The starting design is a helical minibinder of 94 residues that lays its third helix across the strands and neighbouring loops of its target, a TfoX family protein from Sphingobacterium. All structures and binding effects here are computed predictions, and experiments might show something different.

Target sequence: MAYNNELVNRVRERLSLEDNMEVEEKKMFSGLSFLVNGKMCINISHDNLMCRYNAELEDEVSGKKGFLPMMMKGKQLKGYCYVEPSGFQKSDDFEYWIKTCLDYNPSAKASKKKM

Starting binder sequence: NKEIKRIEKELEKVADKFYKLAEKVKGKKDAKAEKLYERLKKILRKLYNAKLKALRKKYGKDADKNKDFQKEKIELERHIRLMQIYFYINLTEN

Predicted starting complex, target first:
Amino acid sequence: MAYNNELVNRVRERLSLEDNMEVEEKKMFSGLSFLVNGKMCINISHDNLMCRYNAELEDEVSGKKGFLPMMMKGKQLKGYCYVEPSGFQKSDDFEYWIKTCLDYNPSAKASKKKM
Amino acid sequence: NKEIKRIEKELEKVADKFYKLAEKVKGKKDAKAEKLYERLKKILRKLYNAKLKALRKKYGKDADKNKDFQKEKIELERHIRLMQIYFYINLTEN
């Protein structure tokens, strides 16, 4: 299995605590995506989180333990990152990433930049 | 690799058609865009299989037990998934 079900359950349980929020789970290639209010929010990739975040917060987000830049054609795709398990072992760190993704989600929209 | 190049050309052609239509429909439901997305998923599976085959050949008979092979396989999966996520966001989000 290409994604950690225990991590999926952890994210699902945390999102269930949010009020007035529609959560959908969708399988992607070798991963699982959480859509929040119809928009891609958090993904599970093997043992990593994959997070959508406000690119204006790059300096803060990129300094966090476990942060891995997401690369496309040799350039960083700001606003998307992976987070290794070391970055969310502690509950406070896990909460940081969940809140960071949820804070961005209402303003999330399709990127003009193509693959 | 000849097979990989052929699949990448197909991906590029279909992705171009998809992005043009997705930009036009702006996240609204559209049967043609959904059909292109489904085709792109199939092409991504073909690309994965072709690249995985090449990766297995690079590491040989015991590839599955090799830590470096497993790391490269995960990176390949991440790459394919990123492309699918991007297609999906463009299909469904304005």
């Amino acid at each position: 299995m290409a994604y950690n079900n225990e991590l999926v359950n952890r994210v699902r349980e945390r999102l269930s605590l949010e009020d007035n929020m529609e959560v959908e789970e969708k399988k992607m290639f070798s991963g699982l995506s959480f859509l929040v209010n119809g928009k891609m929010c958090i993904n599970i990739s093997h043992d990593n989180l994959m997070c959508r975040y406000n690119a204006e917060l790059e300096d803060e987000v990129s300094g966090k333990k476990g942060f891995l830049p997401m690369m496309m054609k040799g350039k960083q795709l700001k606003g998307y990152c992976y987070v290794e398990p070391s970055g969310f072992q502690k509950s406070d760190d896990f909460e940081y990433w969940i809140k960071t993704c949820l804070d961005y989600n209402p303003s999330a929209k399709a990127s003009k930049k193509k693959m | 690799n000849k097979e990989i190049k052929r699949i990448e050309k197909e991906l590029e052609k279909v992705a171009d058609k998809f992005y043009k239509l997705a930009e036009k429909v702006k996240g609204k439901k559209d049967a043609k865009a959904e059909k292109l997305y489904e085709r792109l998923k199939k092409i991504l599976r073909k690309l994965y299989n072709a690249k995985l085959k090449a990766l297995r050949k690079k590491y040989g008979k015991d590839a599955d037990k090799n830590k470096d092979f497993q790391k490269e396989k995960i990176e390949l999966e991440r790459h394919i998934r990123l492309m699918q996520i991007y297609f999906y966001i463009n299909l469904t989000e304005n």

Along helix 3, the binder's L82, I85, Y86, Y88 and I89 cover a target surface rich in methionine, including M40, M50, M70 and M72. The target's F29 sits among the binder's R45, Y48 and I80, while binder residues R81 and Q84 hydrogen bond to its backbone. Just past the helix, the binder's E93 forms a salt bridge with target R52.

The first mutant is R45Q/I85V. In the binder, R45 on helix 2 leans against target F29, and I85 on helix 3 rests on target M40 and M50. Predicted binding stays put, and the starting design is kept. Q45 only grazes F29, and the shorter V85 keeps M40 but no longer reaches M50. Apparently a little trimming at these positions is tolerated.

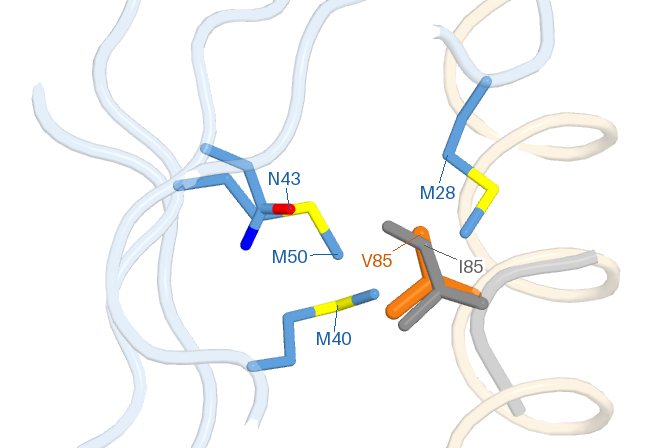
The I85V mutation beside target M28, M40, N43 and M50, with the old side chain in gray, the new one in orange and target residues in blue. Only one of the repeated predictions is pictured each time, with dashes for its possible hydrogen bonds; a bond that most other predictions lack is treated as absent in the text.

L82A/E93P changes the helix 3 leucine that touches target M70 and M72, along with the loop glutamate that pairs with target R52, touches K39 and hydrogen bonds to the M40 backbone. Introduced into the best design so far, the pair produces a large loss in predicted binding. The binder can no longer be placed reliably on the target, so there are no new contacts to read. Alanine gives up hydrophobic bulk, and proline removes a charge and constrains the backbone; either or both could be responsible.

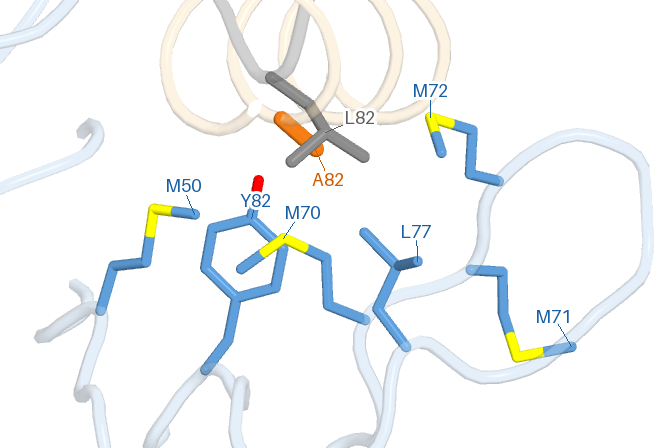
The L82A mutation, with target M50, M70, M72 and L77 around it.

Y48H/R78K replaces the helix 2 tyrosine beside target F29 and the helix 3 arginine lying on target Y82. The computed outcome is no real change in binding, and neither mutation is kept. H48 and K78 retain those partners, probably because one still offers a ring and the other a long aliphatic stem. Elsewhere, the binder loses some contact with target F29 and S30, while its I85 picks up target M28 and N43.

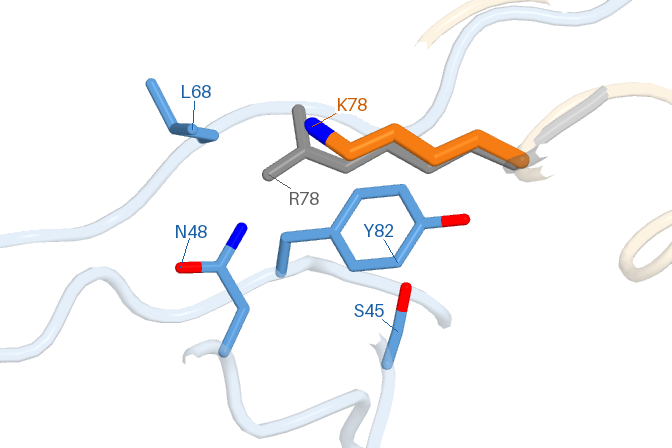
The R78K mutation near target S45, N48, L68 and Y82.

In E23Q/I85L, the helix 1 glutamate being replaced has no steady partner, whereas the isoleucine sits on target M40 and M50. This mutant's affinity is estimated to be lower than that of the best design so far. Q23 brushes target K112 and L85 still meets both methionines, but binder R81 loses target G31 and binder M83 loses target M115. Leucine branches farther from the backbone than isoleucine and may seat the helix differently, though its effect cannot be separated from that of E23Q.

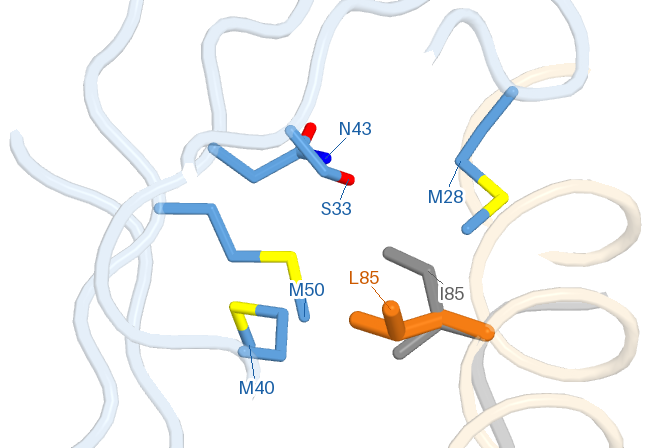
The I85L mutation among target M28, S33, M40, N43 and M50.

R45H changes only the helix 2 arginine that flanks target F29. In the model, binding stays where it was, so the arginine remains. The histidine also lies against F29, and binder R81 slips off target M28. Together with the earlier glutamine, this suggests that binder position 45 has no particular need for a positive charge.

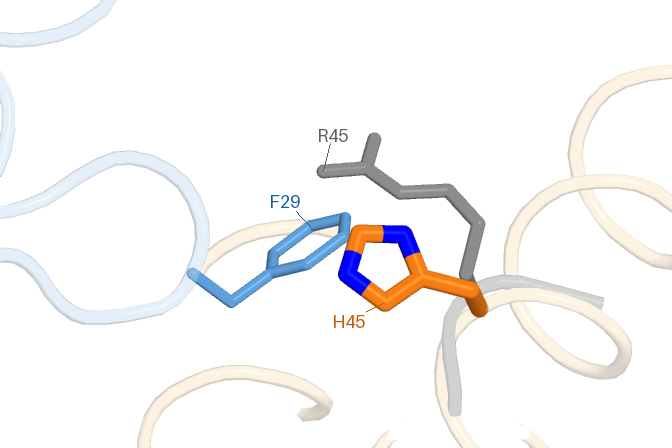
The R45H mutation next to target F29.

I85L/N94L again replaces the isoleucine over target M40 and M50, now together with the binder's terminal asparagine, which skims target K109 and A110. According to the prediction, the pair makes the binder worse at holding the target. L94 settles against A110 and L85 keeps both methionines, so the contacts do not explain the loss. Both mutants carrying I85L have fallen back, which casts suspicion on the leucine's shape, although neither tests it alone.

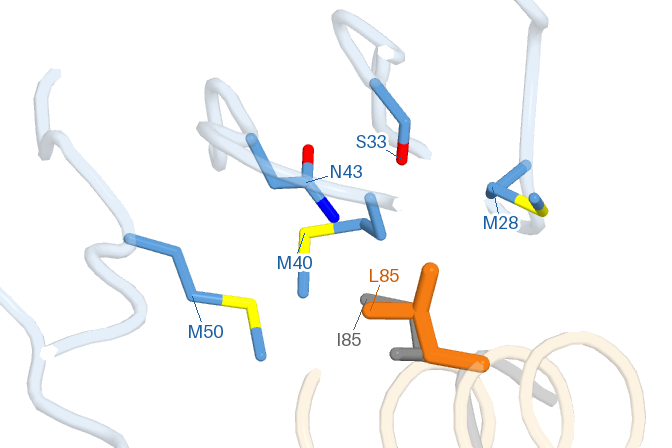
The I85L mutation facing target M40 and M50, with M28, S33 and N43 nearby.

Y37I replaces a helix 2 tyrosine that makes only glancing contact with target M28. Predicted binding goes down. I37 has no steady contact with the target; elsewhere, binder M83 loses target M115 and binder E93 gains target A110. So light a contact hardly explains the result. Perhaps the tyrosine helps position the binder's helices, or a beta-branched residue suits this stretch of helix less well.

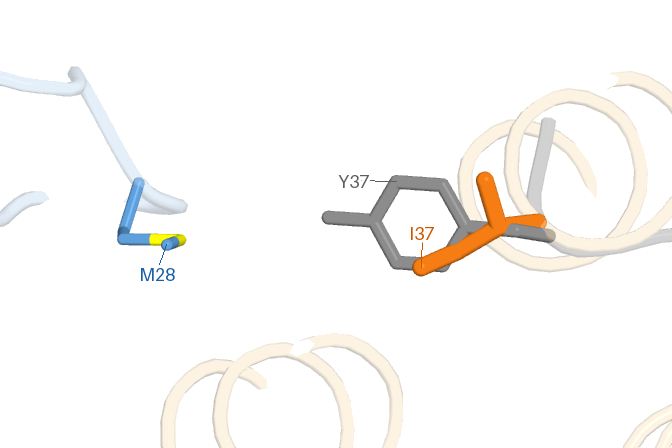
The Y37I mutation near target M28.

Y19F/R78E takes the hydroxyl off the helix 1 tyrosine that touches target K114 and reverses the charge of the residue lying on target Y82. Put into the best design so far, which is still the starting one, it produces no net change in modelled binding and is set aside. F19 now touches target M115, E78 stays on Y82, and binder I85 adds target M28. With arginine, lysine and glutamate all lying on that tyrosine, the aliphatic stem at binder position 78 seems to matter more than the charge.

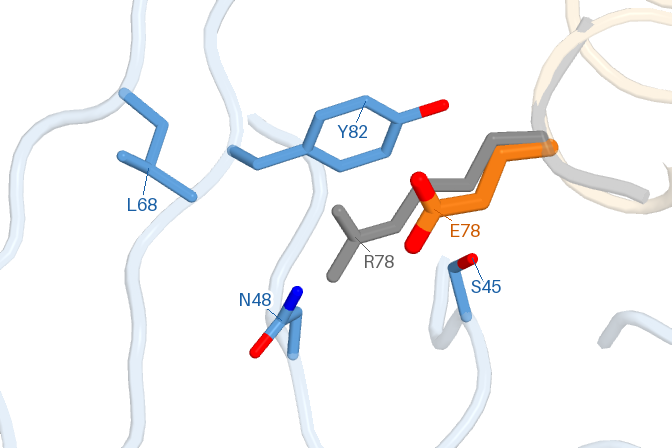
The R78E mutation alongside target Y82, with S45, N48 and L68 also drawn.

E77K reverses the charge one position earlier on helix 3, where the glutamate touches target S30. The predicted outcome is a loss of binding. K77 reaches both F29 and S30 of the target, while binder R81 loses target G31. One plausible reading is that E77 balances R81, a helical turn away, and that a lysine repels it instead. An added contact does not guarantee a better interface.

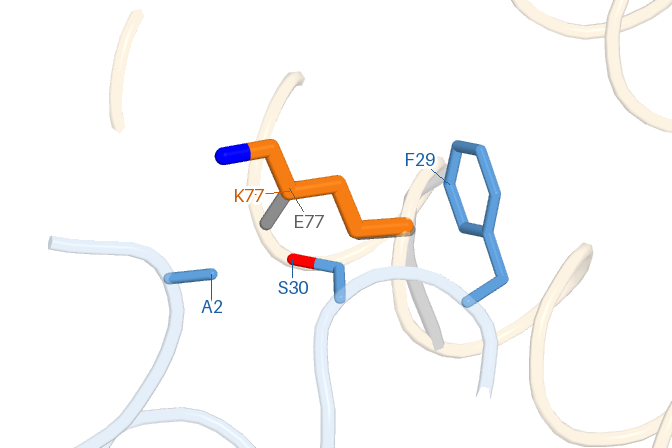
The E77K mutation near target A2, F29 and S30.

Q84N shortens the helix 3 glutamine that rests on target M28 and hydrogen bonds to the backbone of F29. The estimated affinity is close to that of the best design so far, and the mutation is not carried forward. N84 only just reaches those residues, the hydrogen bond is gone, and binder R81 also loses target M28. That hydrogen bond apparently contributes little, perhaps because water can satisfy the same groups.

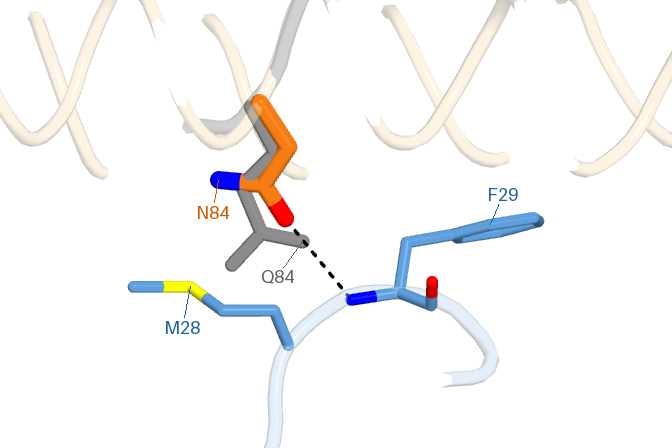
The Q84N mutation beside target M28 and F29.

R78K/I85K puts lysines in place of the arginine on target Y82 and the isoleucine on target M40 and M50. What happens to predicted binding is that it drops steeply, leaving no trustworthy arrangement of the complex. R78K was tolerated in an earlier pair, so I85K is the likelier cause, though it is not isolated here. It would push a charge in among the methionines, where shedding water is costly.

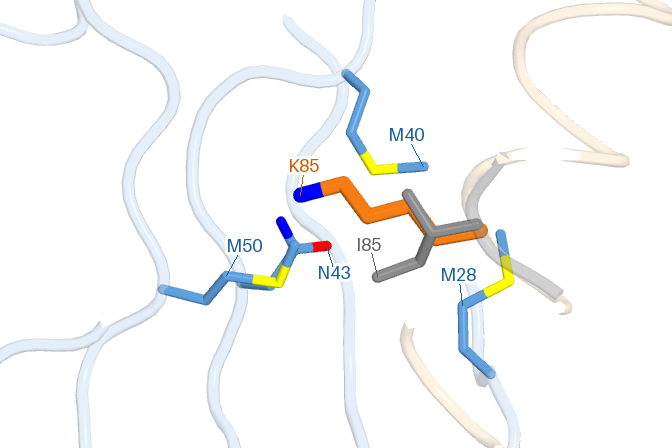
The I85K mutation laid onto the earlier design's pose, with target M28, M40, N43 and M50.

Y19K/Y88R swaps two binder tyrosines for basic residues. Y19 touches target K114, and Y88 on helix 3 spreads over target K26, M28, L35 and M40. According to the prediction, the binder becomes far worse at holding the target, and no dependable binding pose emerges. Both mutations remove a ring and bring positive charge near a target lysine. The broader footprint of Y88 makes it a natural suspect, but either could contribute.

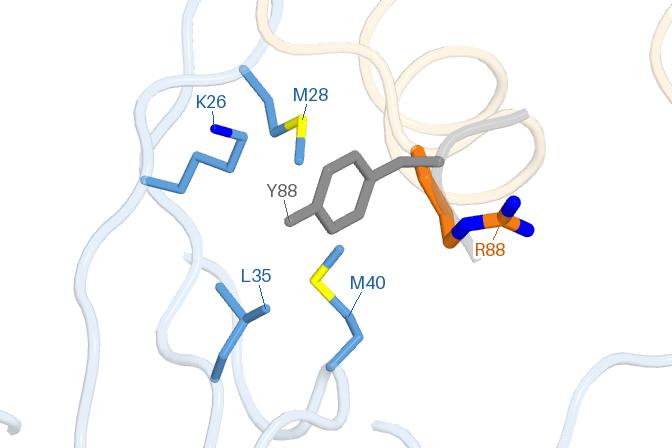
The Y88R mutation laid onto the earlier design's pose, with target K26, M28, L35 and M40.

Y19F/N94Q alters the tyrosine beside target K114 and the terminal asparagine that lightly touches target K109 and A110. Computed binding holds level, and the starting design stays in place. F19 keeps K114, and Q94 remains loosely associated with target K109, A110 and K112. Binder I85 adds target M28, and binder Y86 adds target K113. Both mutants with Y19F are neutral, which suggests that the hydroxyl is dispensable.

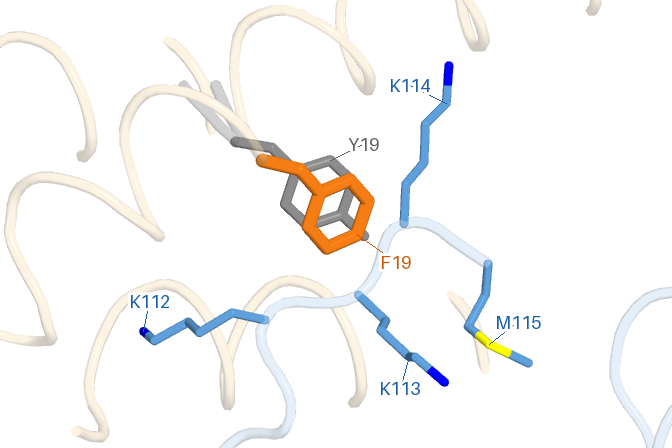
The Y19F mutation next to target K112, K113, K114 and M115.

R78K/Q84E changes the arginine on target Y82 and the glutamine that touches target M28 and bonds to the F29 backbone. Introduced into the starting design, it produces a gain in predicted binding and becomes the best design so far. K78 stays on Y82. E84 keeps M28 and the hydrogen bond and now also lies against F29, while binder R81 loses target M28. Glutamate has the reach of glutamine and is a strong acceptor for a backbone NH, which may help. The earlier neutral pair containing R78K points toward Q84E, but the gain can only be assigned to the two together.

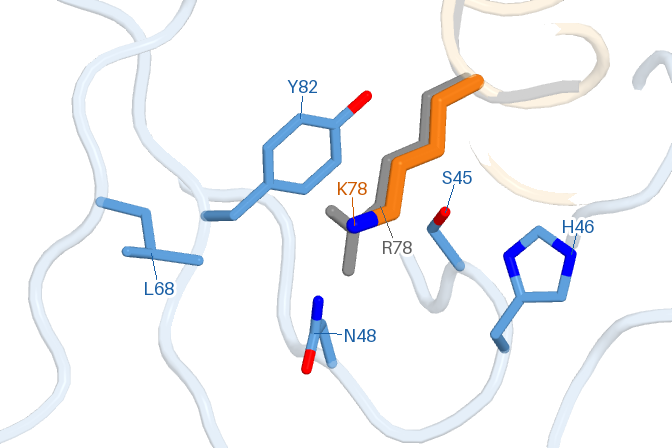
The R78K mutation with target S45, H46, N48, L68 and Y82.

On this new background, R81M replaces a helix 3 arginine that lies against target F29, S30 and S45, hydrogen bonding to S45 and to the backbone of the other two. The modelled outcome is a gain in binding, and the mutation is carried forward. M81 gives up those hydrogen bonds and fits against target M28, F29, G31 and S45. Binder I85 gains target N43, while binder E84 eases off F29. The arginine's bonds probably did not repay the cost of partly burying its charge, whereas methionine fills the space with a flexible, neutral chain.

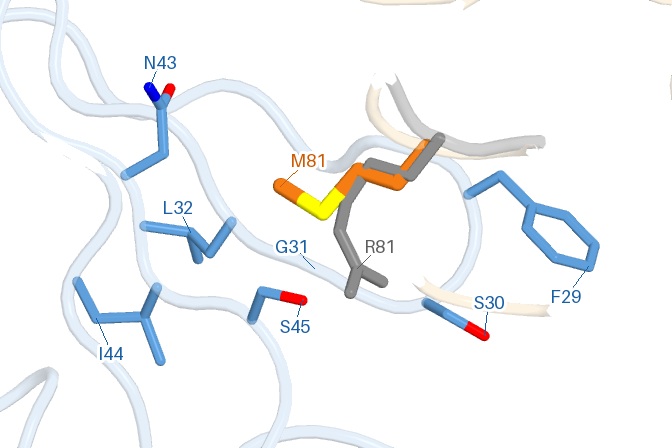
The R81M mutation among target F29, S30, G31, N43 and S45.

L82F/N90A enlarges the leucine on target M70 and M72 and trims a helix 3 asparagine that grazes target A110 and S111. This mutant's affinity is estimated to be higher than that of the best design so far, and both mutations are kept. F82 trades M72 for a wider patch made of target M50, M70, L77, Y80 and M115, while A90 just brushes A110. Binder M83 and F87 gain target M115 and binder Y86 gains target Y80, although a backbone hydrogen bond between binder N94 and target A110 is lost. The ring seems to fill a hydrophobic hollow more completely, but alanine may also help by favoring the helix, and the two were not tested apart.

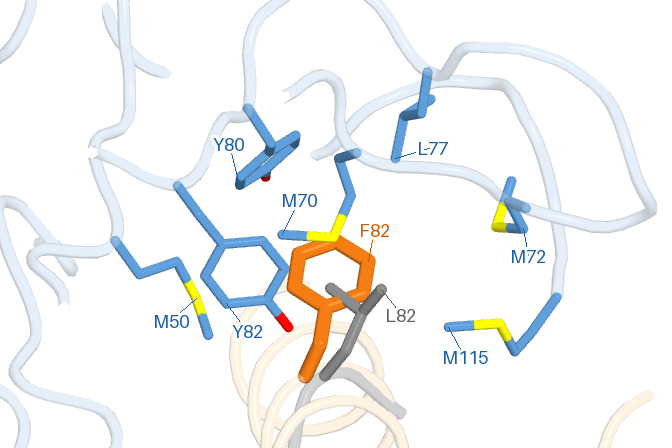
The L82F mutation surrounded by target M50, M70, M72, L77, Y80 and M115.

The best design overall carries R78K/R81M/L82F/Q84E/N90A. It is predicted to bind far better than the starting design, with a confidently modelled interface.

Final binder sequence: NKEIKRIEKELEKVADKFYKLAEKVKGKKDAKAEKLYERLKKILRKLYNAKLKALRKKYGKDADKNKDFQKEKIELEKHIMFMEIYFYIALTEN

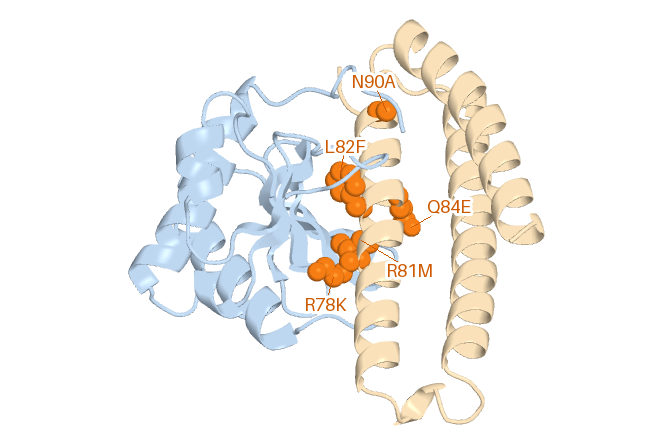
The whole final complex, with the target in pale blue, the binder in pale orange and the side chains that differ from the start as orange spheres.

What the predictions favor against this target is a helix with a broad, uncharged face over the methionines. On the binder, that means methionine rather than arginine at 81, phenylalanine at 82 (tested together with alanine at 90), and a beta-branched hydrophobic residue at 85, where isoleucine is retained and valine appears tolerated. Y86, Y88 and I89 complete the face, though Y86 and I89 were never varied. Around it, the favored design has glutamates at 77 and 84, by the target's F29 and S30, and at 93, opposite target R52. Binder positions 45, 48 and 78 appear more forgiving, and position 19 accepts either tyrosine or phenylalanine.

The predictions argue against lysine at binder position 77 and isoleucine at 37, and probably against leucine at 85. The largest predicted losses all come from paired mutations, so the individual causes remain uncertain, but each pair either shrinks a residue of the hydrophobic face, at 82, or puts a positive charge into it, at 85 or 88. Those are the changes most worth avoiding.